User: The target is Extensin-like C-terminal domain-containing protein.

Target sequence: MKPWLCAAGVELRDAVTTWYPDRRTTSDGWLGDARHAARKSDHNPDSTGCVRAIDIDSRLDSSEGLSVYLADQIRICAKTDKRISYVIHNGMIASRILNFKWRKYSGFNKHTKHIHVSFTKAGDKDGRAFDIPLLGGKI

Starting nanobody, numbered sequentially along the chain: EVQLVESGGGLVQAGESLRLSCAASGSTFNIKAMGWYRQPPGKQREGVAAIMNNGITLYAESVKGRFAISKANAKNTVYLQMNSLRPEDTAVYYCKVEQGVRSYWGQGTQVTVSS

Advisor: All structures and binding outcomes here are computed predictions, with no affinity measurements behind them.

User: Does E98Q, in the binder's CDR3, disrupt association with the target?

Advisor: Yes, predicted association is severely disrupted. The binder's E98 lies against target R96 and I97, and with glutamine the complex cannot be placed reliably. The two side chains are similar in size, so the negative charge beside the arginine probably matters. The starting design remains the running best.

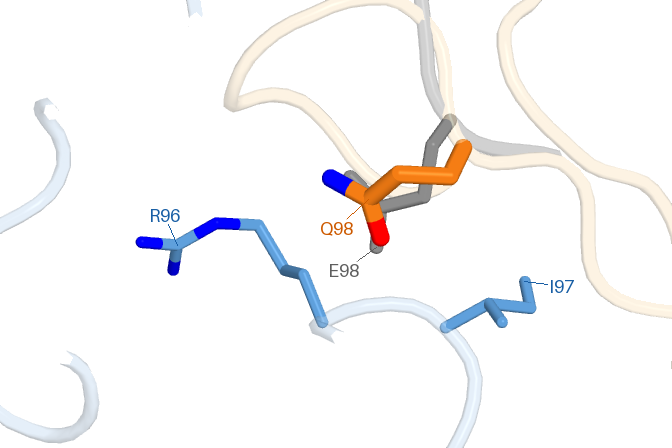
E98Q beside target R96 and I97, with the old side chain gray, the new one orange and target residues blue. Each close-up shows one of several predicted models, with close polar atoms joined by dashes; the discussion ignores those that don't recur across predictions.

User: Does L58N, in CDR2, make this a better binder?

Advisor: No, a far worse one by prediction, so it is dropped. The binder's L58 rests on target I93 and L98, while the asparagine variant has no dependable pose. A polar amide is probably a poor partner for those hydrophobic side chains.

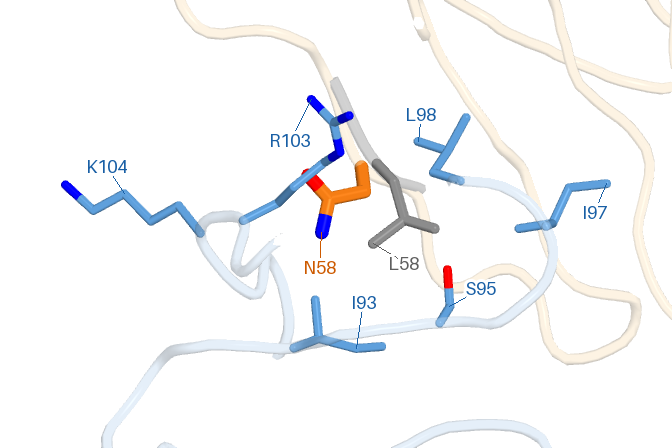
L58N overlaid on the earlier pose, near target I93 and L98.

User: Tell me what L58M with E98Q does to affinity.

Advisor: The pair lowers predicted affinity sharply and is discarded. No trustworthy pose emerges to compare with the old contacts at either position. Since E98Q does this alone, the trial says little about methionine.

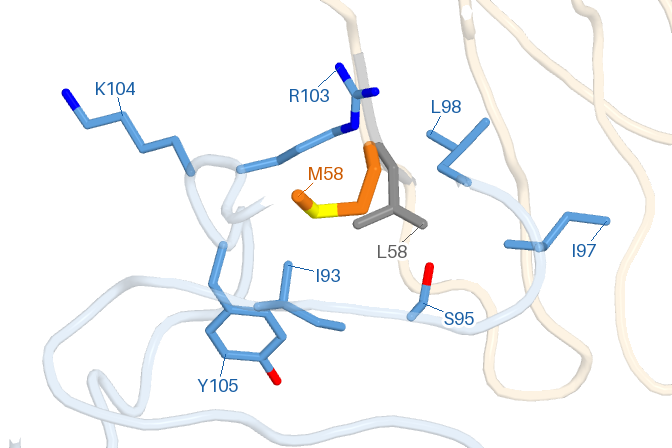
L58M overlaid on the earlier pose, near target I93, S95, L98 and R103.

User: Would M52S with K96Q count as affinity-maturing?

Advisor: No, predicted affinity erodes badly, and neither edit stays. The binder's M52 in CDR2 leans on target Y86, and its K96 in CDR3 touches target I97 and hydrogen-bonds to its backbone. The variant's placement is uncertain. Less nonpolar surface at 52 or the loss of lysine's charged tip could each be responsible.

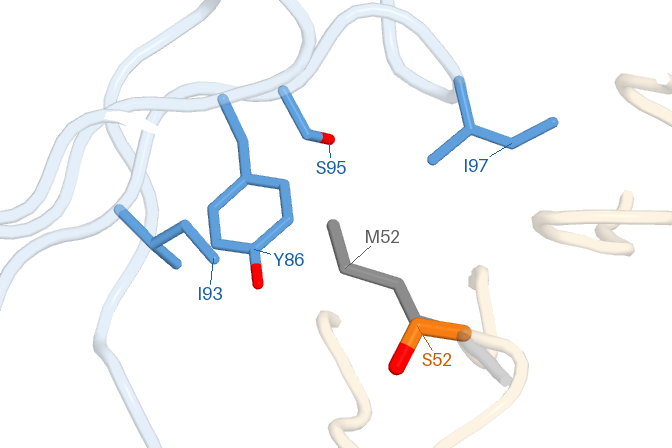
M52S overlaid on the earlier pose, near target Y86 and I97.

User: Should I prioritize M52L with N53D, both in CDR2?

Advisor: Yes, predicted binding rises. Leucine keeps the contact with target Y86. Where N53 only grazes target K40, D53 settles against it, and the binder's K32 gains a salt bridge to target D42. An acid beside a lysine is plausibly favorable, though the two edits cannot be separated. Both enter the running best.

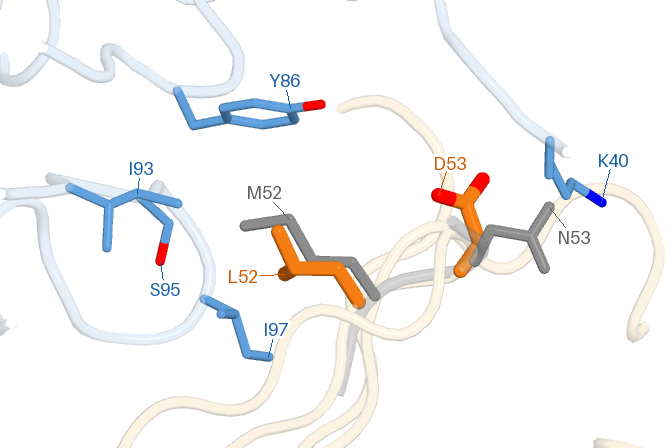
M52L and N53D with target K40 and Y86.

User: Does D53H disrupt association?

Advisor: Yes, predicted association weakens. Histidine trades the contact with target K40 for a hydrogen bond to target D42, and the binder's K32 loses its salt bridge to D42. The new bond apparently cannot replace those interactions, so D53 stays.

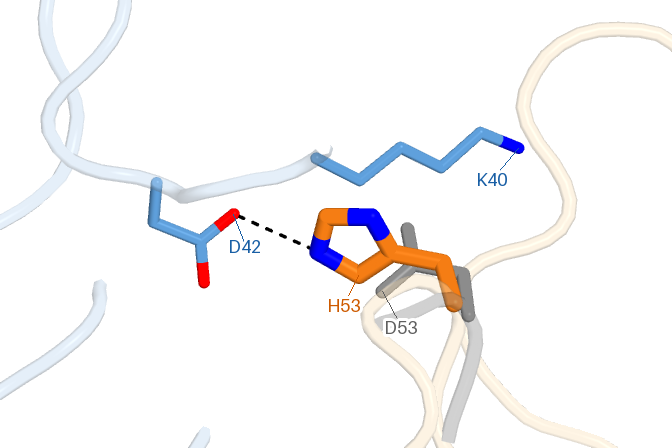
D53H with target K40 and D42.

User: Do K32R, in CDR1, and L58M make a better binder?

Advisor: Yes, they are predicted to. R32 keeps the salt bridge to target D42 and adds a hydrogen bond to target S85. The longer, flexible M58 retains target I93 and L98 while also reaching S95 and R103. The binder's V101 now meets target T120 as well. Both edits join the running best, with their shares unresolved by this trial.

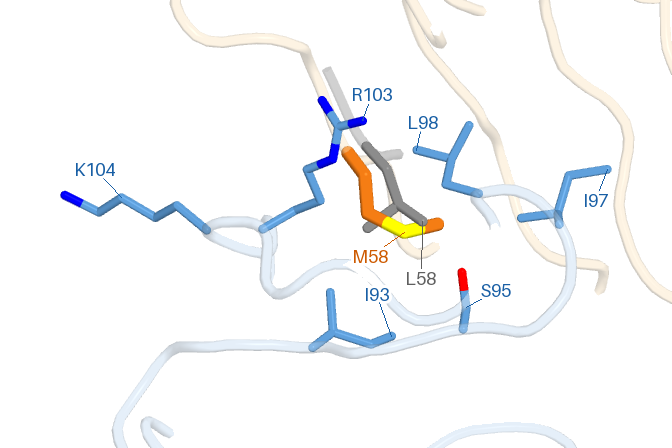
L58M among target I93, S95, L98 and R103.

User: Tell me what the reversal R32K does to affinity.

Advisor: It leaves predicted affinity about unchanged. Lysine still pairs with target D42, though the bond to target S85 and the contact between binder V101 and target T120 disappear. Either positive side chain seems to serve, which points to L58M as the main source of the previous gain. The running best keeps R32.

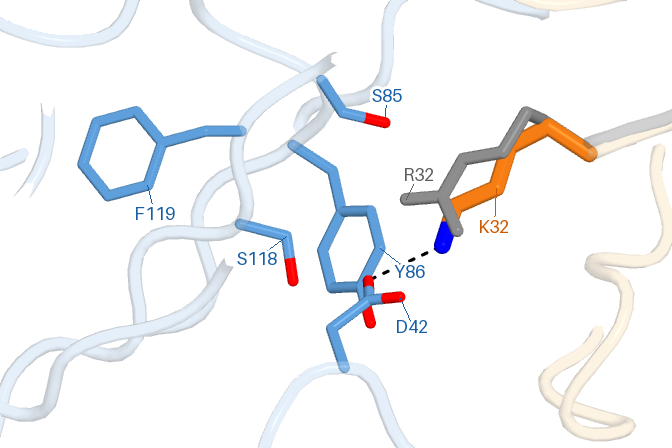
R32K with target D42 and S85.

User: Would E98F be an affinity-maturing edit?

Advisor: No, predicted affinity erodes steeply, and E98 stays. With phenylalanine in place of the acid beside target R96, no convincing pose is found. Both a neutral amide and an aromatic ring fare badly here, supporting the inference that the charge is needed.

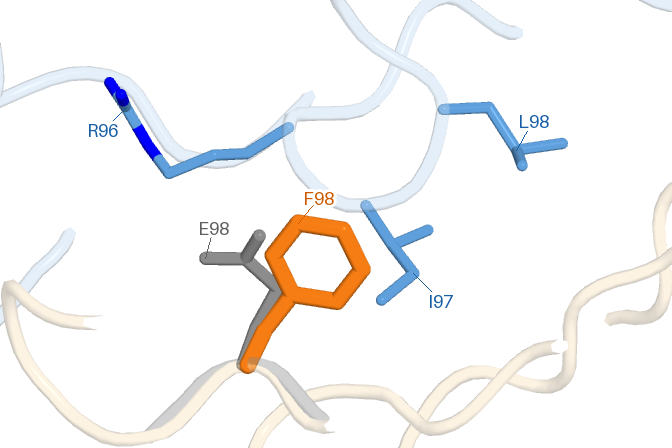
E98F overlaid on the earlier pose, near target R96, I97 and L98.

User: Should I prioritize T57L, in CDR2?

Advisor: There is no particular reason to; predicted binding is essentially unchanged. The binder's T57 hydrogen-bonds to target S106 through both backbone and side chain. Leucine keeps only the backbone bond, suggesting that the hydroxyl is dispensable. The edit is not carried forward.

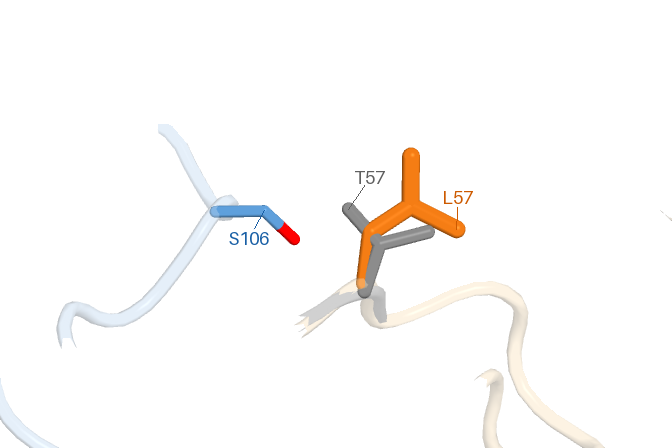
T57L beside target S106.

User: Do L52Y and G55K, both in CDR2, disrupt association?

Advisor: Yes, modelled association suffers, and both are dropped. Tyrosine touches target S95 and I97 in addition to Y86, and the binder's I56 also gains contact with Y86. G55 brushes target S106, whereas K55 finds no stable partner. The added contacts do not explain the decline; the ring's bulk or the loss of glycine's flexibility might.

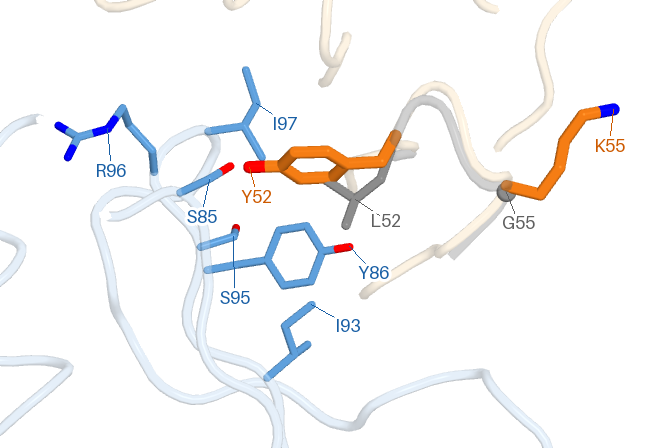
L52Y and G55K with target Y86, S95 and I97.

User: Does G100D, in CDR3, make a better binder?

Advisor: Yes, by prediction it does. Glycine only skims target R96, while aspartate lies against target K121 and hydrogen-bonds to its backbone. This new anchor appears to outweigh the lost bond between binder R32 and target S85. D100 becomes part of the running best.

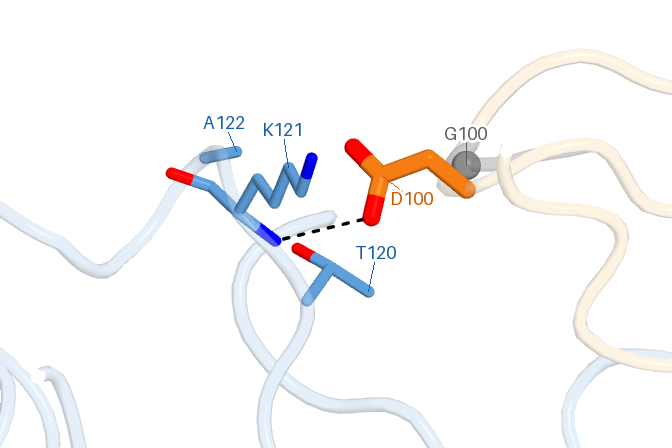
G100D with target T120, K121 and A122.

User: Tell me what A33S, in CDR1, with D53T does to affinity.

Advisor: The pair lowers predicted affinity and is not kept. S33 still touches target I97 but brings a hydroxyl to a hydrophobic contact. T53 is uncharged and, unlike D53, hardly reaches target K40. Either could account for the loss, which comes despite binder R32 regaining its bond to target S85.

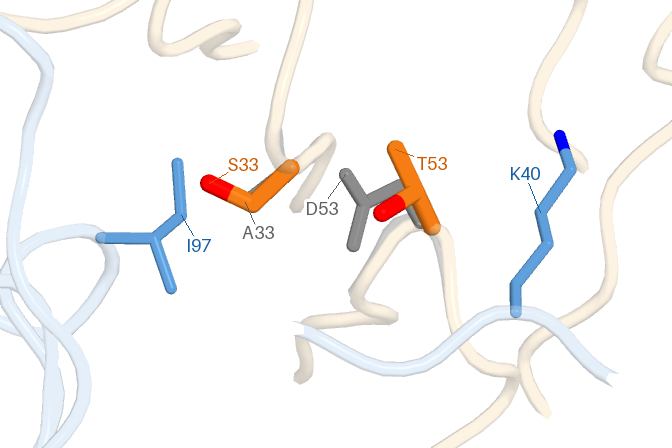
A33S and D53T with target I97 and K40.

User: Would A50D, in CDR2, with D100S be affinity-maturing?

Advisor: No, predicted affinity erodes heavily. The binder's A50 fits against target I97 and L98; aspartate keeps only I97 and puts a charge on a greasy surface. S100 gives up the hold on target K121 and merely grazes R96. Both look costly, even though binder R32 regains target S85 and binder I56 gains target I93. The running best stands.

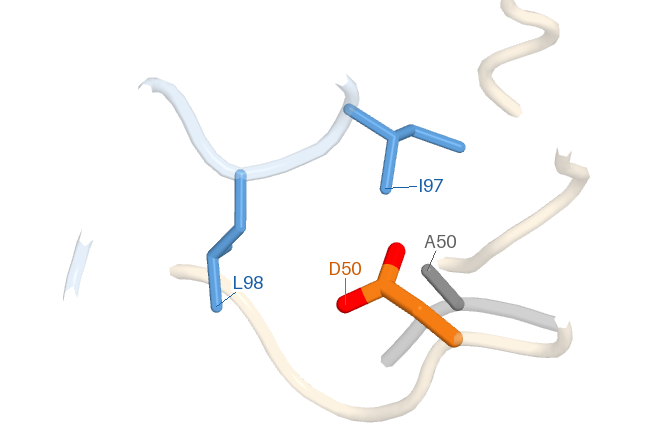
A50D beside target I97 and L98.

User: Should I prioritize G35T, in CDR1, with Y59F, in CDR2?

Advisor: No, deprioritize them; predicted binding falls a long way. The binder's G35 and Y59 make only glancing contact with target I97 and R103, respectively, yet the variant cannot be reliably positioned. Those contacts do not explain so large a loss. Threonine might crowd a space that suits glycine, but neither edit is isolated, and neither is kept.

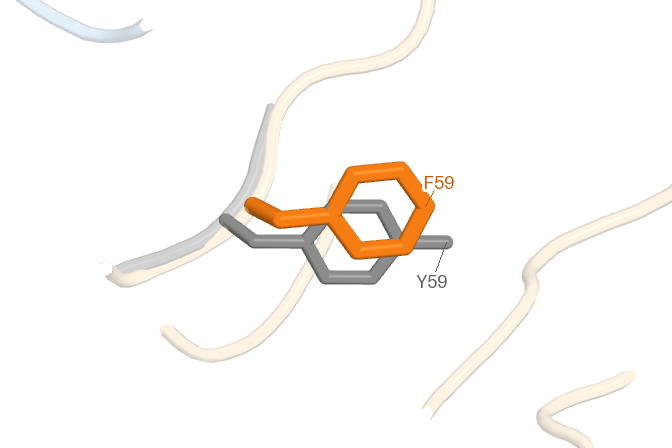
Y59F, with no target residue close enough to be drawn.

User: Does N30V, in CDR1, disrupt association?

Advisor: No, predicted association is essentially unaffected. Asparagine and valine both just brush target K121, so this position probably contributes little. The running best keeps N30.

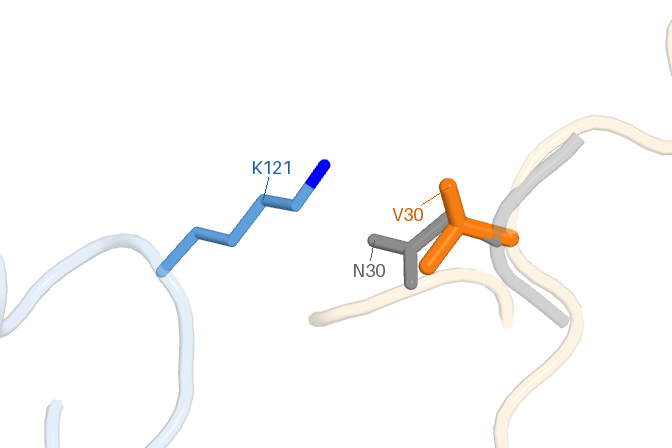
N30V near target K121.

User: Which design is best overall, and what does this target want from a binder?

Advisor: The best design carries K32R, M52L, N53D, L58M and G100D. It is predicted to bind far better than the start, with a confidently modelled interface.

Final sequence: EVQLVESGGGLVQAGESLRLSCAASGSTFNIRAMGWYRQPPGKQREGVAAILDNGITMYAESVKGRFAISKANAKNTVYLQMNSLRPEDTAVYYCKVEQDVRSYWGQGTQVTVSS

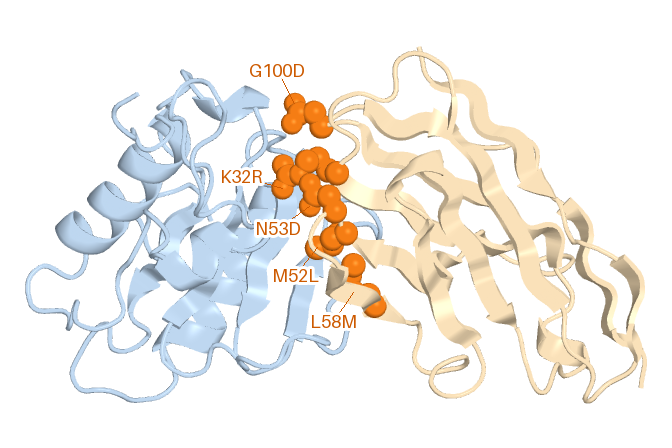
The whole final complex, with the target pale blue, the binder pale orange and side chains that differ from the start as orange spheres.

The predictions favor a close, nonpolar fit around target I93, I97 and L98, supplied by the binder's small A33 and A50 and its flexible M58. The binder's Y37 and K96 hydrogen-bond to the backbone of target I97. Target Y86 takes a medium-sized hydrophobic side chain at binder position 52 and a hydrogen bond from binder N54, while binder I56 rests on target Y105.

Around that core, they favor acids at binder positions 53, 98 and 100, beside target K40, R96 and K121 respectively, and arginine or lysine at 32 facing target D42. Binder positions 30 and 57 tolerate the hydrophobic replacements tried.

The clearest things to avoid, by prediction, are replacing the binder's E98, putting a small polar residue at 58 and swapping D53 for histidine. Polar side chains at 33, 50 or 52, tyrosine at 52, and edits to G35, G55, Y59 or K96 are also suspect, though each is seen only in a pair.